# Reading a minibinder's interface with a 4Fe-4S binding protein

The surface this binder covers, on a 4Fe-4S binding protein from Eubacteriales, consists largely of cysteine-bearing loops and short helices. It offers small hydrophobic side chains and exposed backbone, with a tyrosine and several basic residues to one side.

Target sequence: MEKKKKKNPLFDYKVCIACGVCYQACPTSCIQLSKTDLDRYKKAYPKVEKNEACISCGICSKVCPIDAIAMIEE

Starting minibinder, 92 residues: SMYMMIKRKAIEFAEYVKRKYKGSSIRLMENEYSLLIEVKISKKEAKKIEEKDVDELLKKLRKVTGLKKPNVMADPDKGTIYMGLLLRYPPQ

Co-folded model of the target and the binder:
Amino acid sequence: MEKKKKKNPLFDYKVCIACGVCYQACPTSCIQLSKTDLDRYKKAYPKVEKNEACISCGICSKVCPIDAIAMIEE
Amino acid sequence: SMYMMIKRKAIEFAEYVKRKYKGSSIRLMENEYSLLIEVKISKKEAKKIEEKDVDELLKKLRKVTGLKKPNVMADPDKGTIYMGLLLRYPPQ
Repeated sequence: MEKKKKKNPLFDYKVCIACGVCYQACPTSCIQLSKTDLDRYKKAYPKVEKNEACISCGICSKVCPIDAIAMIEE
Repeated sequence: SMYMMIKRKAIEFAEYVKRKYKGSSIRLMENEYSLLIEVKISKKEAKKIEEKDVDELLKKLRKVTGLKKPNVMADPDKGTIYMGLLLRYPPQ
């Protein structure tokens, strides 16, 4: 039975440049890259789409080459 | 090592991208696992970039590096092309 507090990635979009390595590395594929209609040329920014699939492993934070991701308690 | 060889090939590809788009500079941002390459390109060339051009660059980067899931992004408003590569998987 799991009693641990869940930690979720928090993306600093002021720093993030949408390189996608966090998406590439997520073992449960809970991070997706999203494009918007406002920027047809633009980068697809990461976000957690399936929060229930996040295992709080912190791999996304570890792989971010510009440190745009922190693991934050809910 | 294999990681250094892939990194070298990625940098050579970034030089090709810089030449193709009359770019001015290349910047590397990396950690133990990942490499992010930023190529500044001319404003004139940036206005011409379409999704198909980005897709072609991605295909070429994949071929040159042998990586399955690298990423290529363009930001025409900032005049940049980015390449994101996961070179080593963190231990679980």

All structures and binding changes here are computational predictions, not laboratory observations. Each candidate adds script-chosen swaps to the current lead, the best design so far. Numbered residues belong to the binder unless marked as the target's.

## The sheet face and its edges

Candidate 1 combines S34D, M73K and A74V. Ser34 hydrogen-bonds to the target's Val63 backbone, Met73 rests against target Ala18, Cys19 and Lys43, and Ala74 grazes target Tyr41. The variant's predicted affinity sinks below the starting design's. Lys73 finds a salt bridge to target Asp39 and Val74 meets the tyrosine, but Asp34 loses the backbone bond. Placing charges against hydrophobic surface may outweigh the gains.

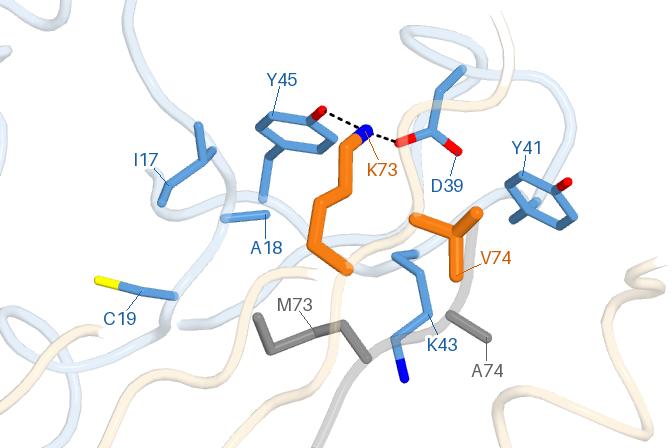
M73K and A74V near target Ala18, Asp39 and Tyr41, with old side chains gray, new ones orange and target residues blue. The close-ups each come from a single predicted structure, whose polar contacts are dashed; the text goes by what most predictions agree on, which may be fewer bonds.

Candidate 2 brings N31W, S34F, P70Q and Q92R. Asn31 and Ser34 bond to the target backbone around Val63, while Pro70 and Gln92 only brush the target. The predicted call is reduced binding. Gln70 bonds to target Gln24 and Arg92 reaches target Cys57, but Trp31 has no steady partner and Phe34 offers only packing. Aromatic bulk seems a poor substitute for those backbone bonds.

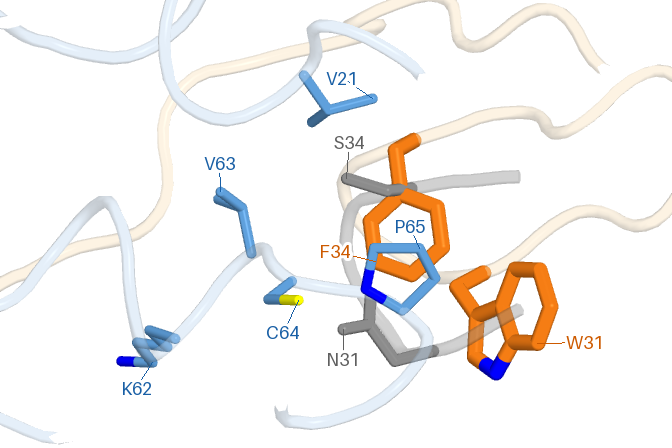
S34F and N31W beside target Val21, Val63 and Pro65.

Candidate 3 pairs M73L with Y82M, on strands lying over target Ala18 and Ile17 respectively. It models as a comparable hit to the current lead. Leu73 keeps the alanine contact, though not methionine's others, and Met82 still covers the isoleucine. Simple hydrophobic coverage may suffice here.

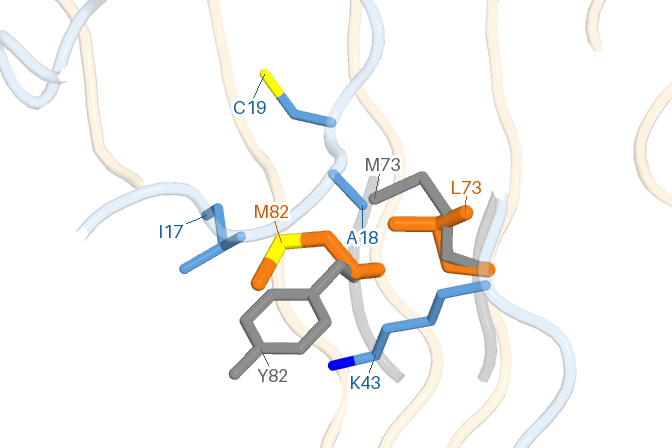
M73L and Y82M near target Ile17 and Ala18.

Candidate 4 carries E30W and D75Q. Glu30 skims target Pro65, and Asp75 forms a salt bridge with target Lys43. Should these swaps be adopted, the target is expected to be held about equally tightly. Trp30 stays peripheral and Gln75 loses the bridge, which looks dispensable, although new contacts with target Arg40 could be compensating.

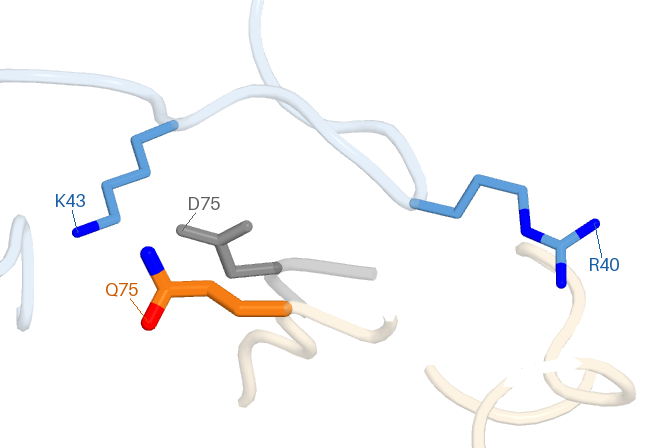
D75Q with target Arg40 and Lys43.

Candidate 5 uses D75G and Y82R, replacing that same aspartate and the tyrosine covering target Ile17. Relative to the current lead, this makes a far poorer predicted binder. No reliable bound arrangement emerges, so contacts cannot explain it. Glycine may loosen the third strand, or the swaps may be harmful together.

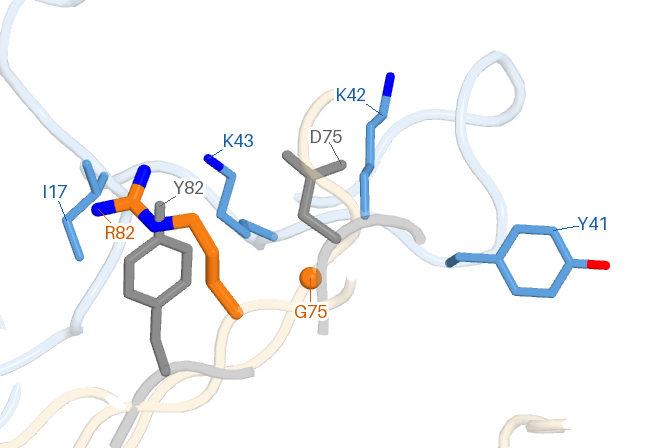
Y82R and D75G laid onto the earlier design's pose, near target Ile17 and Lys43.

Candidate 6 has L36Y, I49L and Q92R. Leu36 sits on target Ile17 and Pro65, while the other two contribute little contact. Modelled affinity stays about level. Tyr36 covers target Ile17 and Cys19 as Tyr82 loses its hold on that isoleucine, suggesting that packing is merely redistributed.

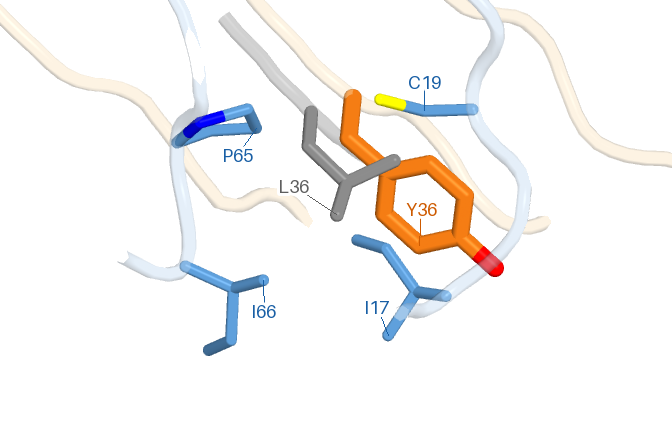
L36Y among target Ile17, Cys19 and Pro65.

Candidate 7 combines S34N, P70S, M73R and D75L. Besides the peripheral proline, this changes the serine bonded to target Val63, the methionine over target Ala18 and the aspartate paired with target Lys43. The prediction is sharply reduced binding, with no trustworthy placement of the binder. Adding positive charge and removing negative charge near that lysine could contribute, but no swap is isolated.

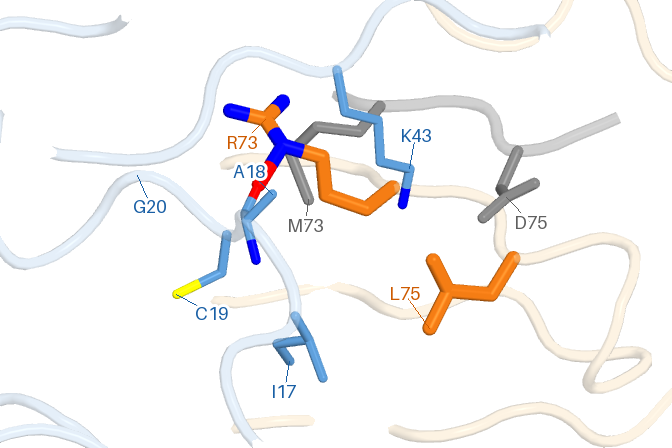
M73R and D75L with target Ala18, Cys19 and Lys43.

Candidate 8 joins L36M and Y82R, both at positions touching target Ile17. The computed result is a comparable hit. Met36 lies against target Ile17 and Cys19, and Arg82 bonds to the isoleucine's backbone. Arginine is tolerated here, which suggests that candidate 5 suffers from its glycine or from the combination.

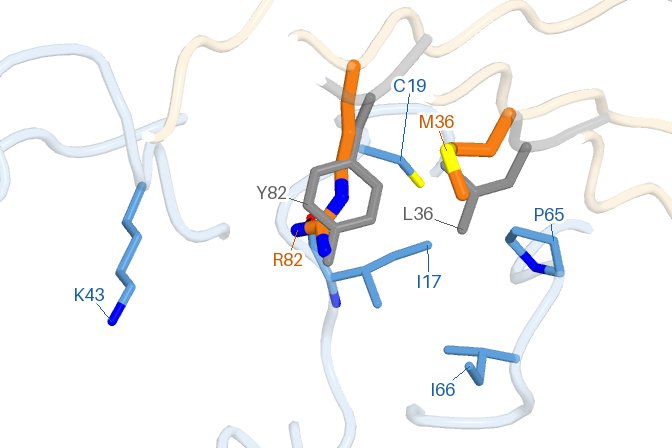
L36M and Y82R around target Ile17 and Cys19.

Candidate 9 removes hydroxyls through S34I and Y89F. Ser34 and Tyr89 bond to the target backbone at Val63 and Ala25 respectively. With these swaps, the target is predicted to be held more weakly. Both bonds vanish, as do some of Asn31's, although Ile34 still contacts target Val21 and Pro65. Hydrophobic contact apparently fails to repay the lost polar interactions.

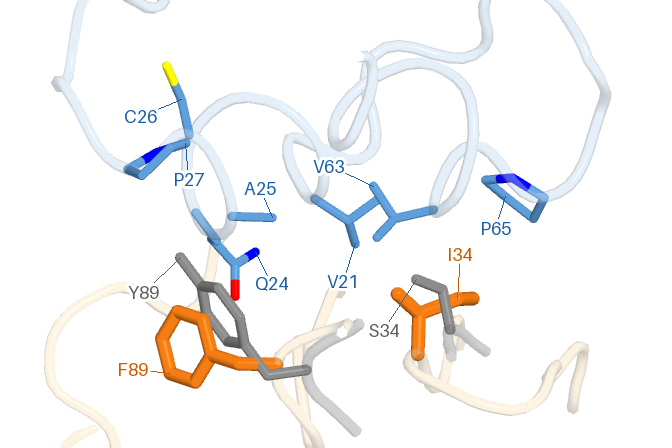
S34I and Y89F near target Val21, Ala25 and Val63.

## The flanking loops and helices

Candidate 10 tries I6L and K69N. Ile6 has no steady target contact, while Lys69 lies against target Gln24 and bonds to it through its own backbone. The pair makes an equivalent binder in the model. Asn69 also touches and bonds to that glutamine, plausibly preserving the loop's role.

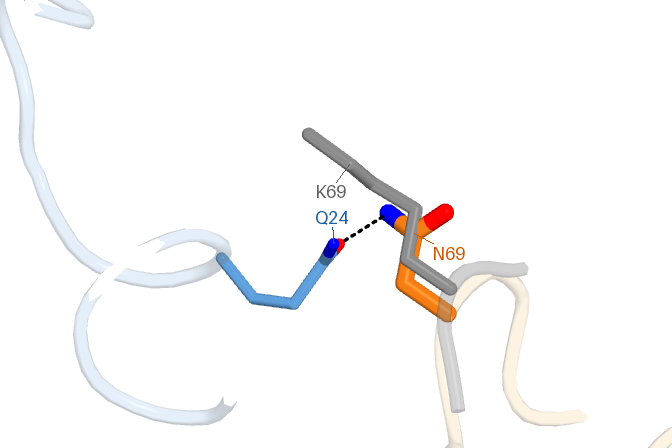
K69N beside target Gln24.

Candidate 11 contains E51K and Y89E. Glu51, on the third helix, forms a salt bridge with target Lys35, and Tyr89 contacts target Ala25. Predicted affinity remains level with the current lead's. Lys51 approaches the like charge of target Lys42, and Glu89 has no lasting contact, so neither original interaction appears essential.

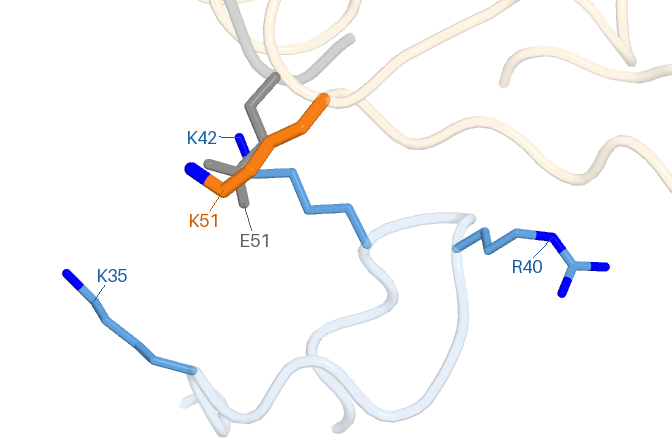
E51K near target Lys35, Arg40 and Lys42.

Candidate 12 makes Y33F and Y89K. Tyr33 leans on target Lys62 and Val63, and Tyr89 on target Ala25. The predicted call is essentially unchanged binding. Phe33 preserves the packing, suggesting that its ring is enough, while Lys89 disengages. Since Tyr89 again looks replaceable, S34I becomes the likelier problem in candidate 9.

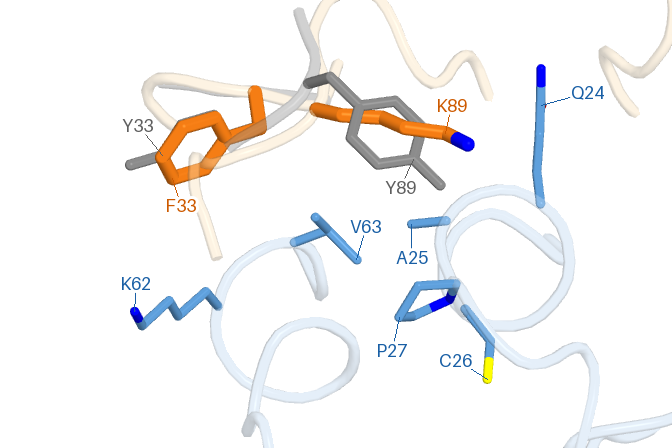
Y33F and Y89K with target Ala25, Lys62 and Val63.

Candidate 13 introduces E12D and K47D in helices and M83I in the fourth strand, none at a position steadily touching the target. It is a comparable predicted hit. The replacements also stay out of contact, which probably explains the result. The starting design remains the current lead.

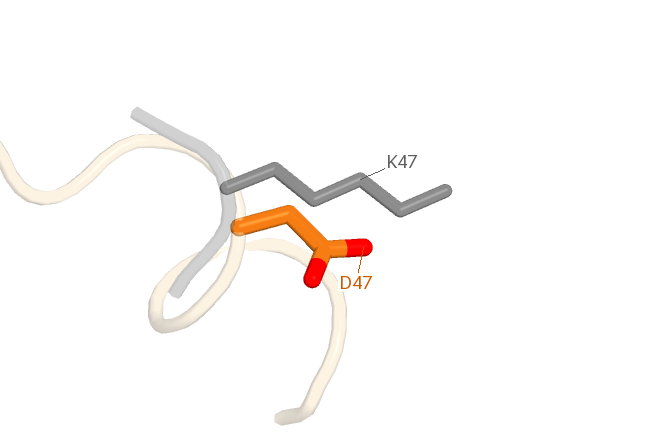
K47D, with no target residue close enough to draw.

Candidate 14 combines E51R, L85F and Y89M. Glu51 pairs with target Lys35, Leu85 grazes target Val21 and Gln24, and Tyr89 bonds to target Ala25. With these adopted, the target is expected to be held more tightly, and all three carry forward. Arg51 bonds to the target's Leu38 backbone and lies along target Leu38 and Arg40. Met89 rests on target Ala25, while Phe85 remains marginal. Arginine's reach and hydrogen bonding may offer something lysine does not, though the credit belongs to the set.

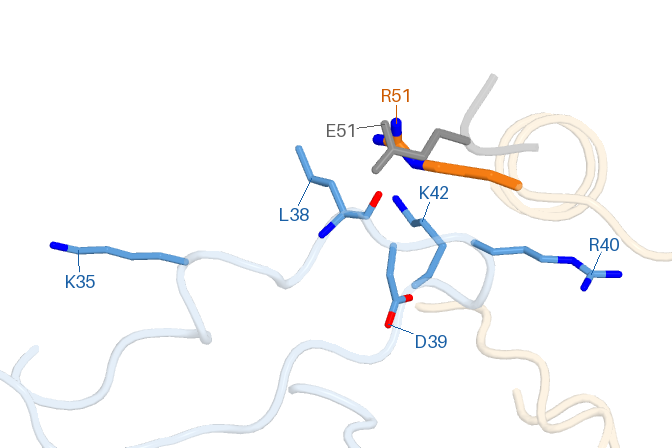
E51R beside target Lys35, Leu38 and Arg40.

## Around the target's Gln24 helix and Tyr41 loop

Candidate 15 applies K69Q, F85L and L86M. Lys69 contacts target Gln24, Phe85 skims target Val21, and Leu86 nestles among target Val21, Gln24, Ala25 and Val63. Relative to the new lead, this is a poorer predicted binder. Met86 keeps those neighbours and Leu85 stays marginal, but Gln69 retains only the backbone bond and Ser34 slips off target Val21. Looser packing is a possible cause.

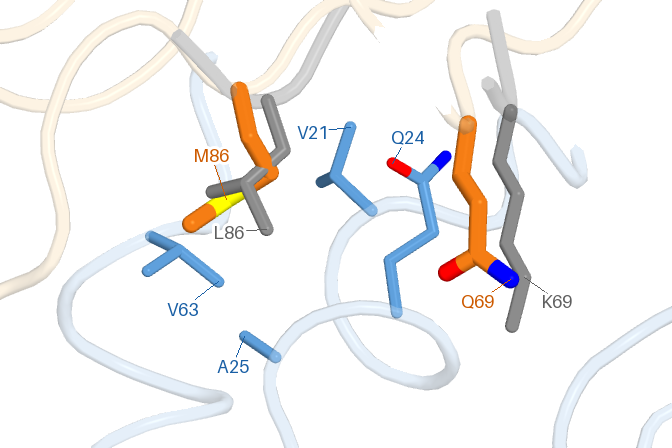
L86M and K69Q around target Val21, Gln24, Ala25 and Val63.

Candidate 16 pairs E30D with P70L. Glu30 brushes target Pro65, and Pro70 now has no steady contact. Computed affinity rises above the current lead's, so both swaps are kept. Asp30 has no stable partner and Leu70 only grazes the target, but neighbouring Lys69 gains packing against target Tyr23 and a hydrogen bond to target Ser29. Removing proline may let the loop settle more favorably, even as contacts with target Ile66 are lost.

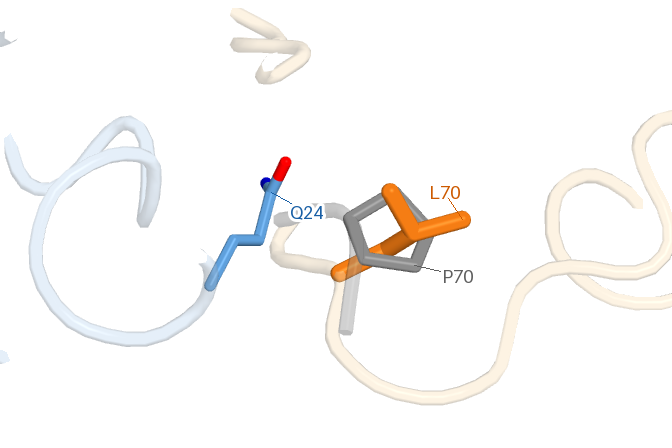
P70L near target Gln24, with the old binder laid onto the new pose.

Candidate 17 brings K22P, D30E, A74F and G79A. Of the old residues, only Ala74 even brushes the target, at its Lys43. The predicted call is enhanced binding, and this becomes the current lead, with Glu30 restored. Phe74 settles against target Tyr41 while the others make no steady contact. Aromatic packing is the most visible explanation, although effects on the binder's fold cannot be excluded.

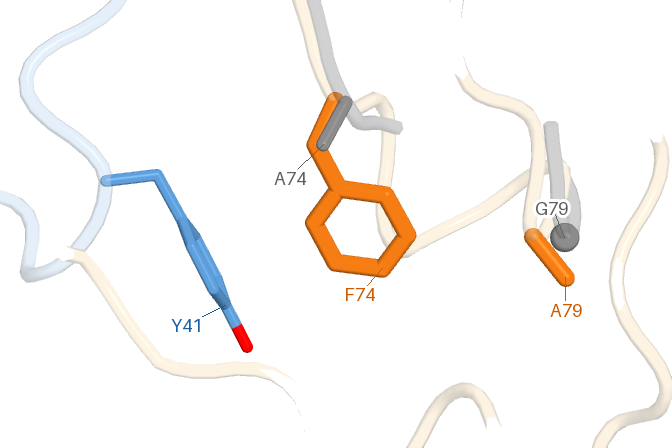
A74F and G79A with target Tyr41.

Candidate 18 makes S34L, L36I, K69R and N71A. Ser34 bonds to target Val63, Leu36 covers target Ile17 and Pro65, and Lys69 engages target Tyr23, Gln24 and Ser29. Asn71 now bonds to the target backbone at Ala18 and Ala44. The variant models as a far weaker hit. Leu34 and Ala71 cannot supply side-chain hydrogen bonds, Ile36 leaves target Ile17, and Arg69 holds only target Tyr23. Losing several polar anchors together probably explains the large drop.

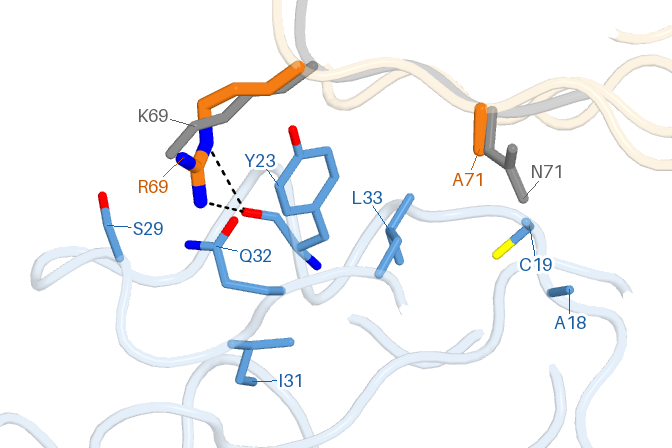
K69R and N71A near target Ala18, Tyr23, Ser29 and Leu33.

Candidate 19 tries Y33M and K69Q. Tyr33 rests on target Val63, and Lys69 bonds to target Gln24 and Ser29. Should these be adopted, the predicted hold on the target weakens. Met33 contacts target Lys62 and Val63, while Gln69 keeps lysine's packing without its hydrogen bonds. Those missing bonds are the likelier cause.

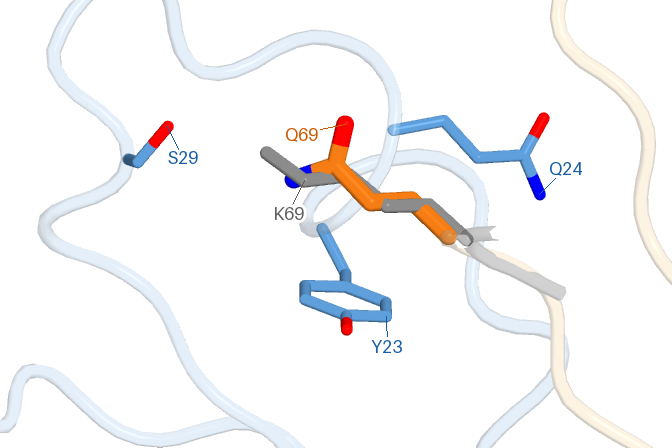
K69Q beside target Tyr23, Gln24 and Ser29.

## The whole interface

Candidate 17 is the best overall, with far better predicted binding than the start and a confidently modelled interface. It carries K22P, E51R, P70L, A74F, G79A, L85F and Y89M.

Final sequence: SMYMMIKRKAIEFAEYVKRKYPGSSIRLMENEYSLLIEVKISKKEAKKIERKDVDELLKKLRKVTGLKKLNVMFDPDKATIYMGFLLRMPPQ

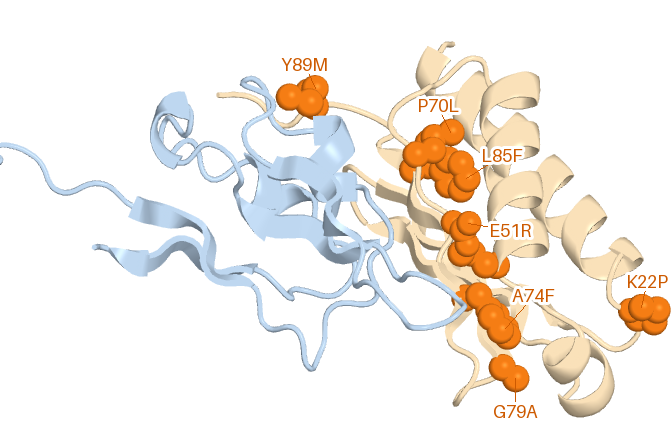
The final complex, with the target pale blue, the binder pale orange and side chains that differ from the start as orange spheres.

The predictions favor a hydrophobic face held in register by hydrogen bonds. Leu36, Met73 and Tyr82 cover the target's Ile17 region, where some substitution is tolerated. Tyr33, Leu86, Met89 and Pro90 cover its helices. The polar anchors are a small hydroxyl at 34, an amide at 71, lysine at 69 and the backbones of Gly84 and Leu86. Asparagine also serves at 69 in the starting design.

At the edges, the favored combination has leucine at 70, an aromatic ring at 74 against target Tyr41, and methionine at 89. It also has arginine at 51, which ends up lying along target Arg40, Tyr41 and Lys42 despite the nearby positive charge. Each arrives with other swaps, so none is established alone, and the starting salt bridges appear expendable.

Above all, the predictions argue against replacing Ser34, since every candidate that does so fares worse, albeit always alongside other changes. They also counsel caution with positive charge at 73, glycine at 75, glutamine at 69, and any set of swaps that strips several hydrogen bonds to the target's backbone.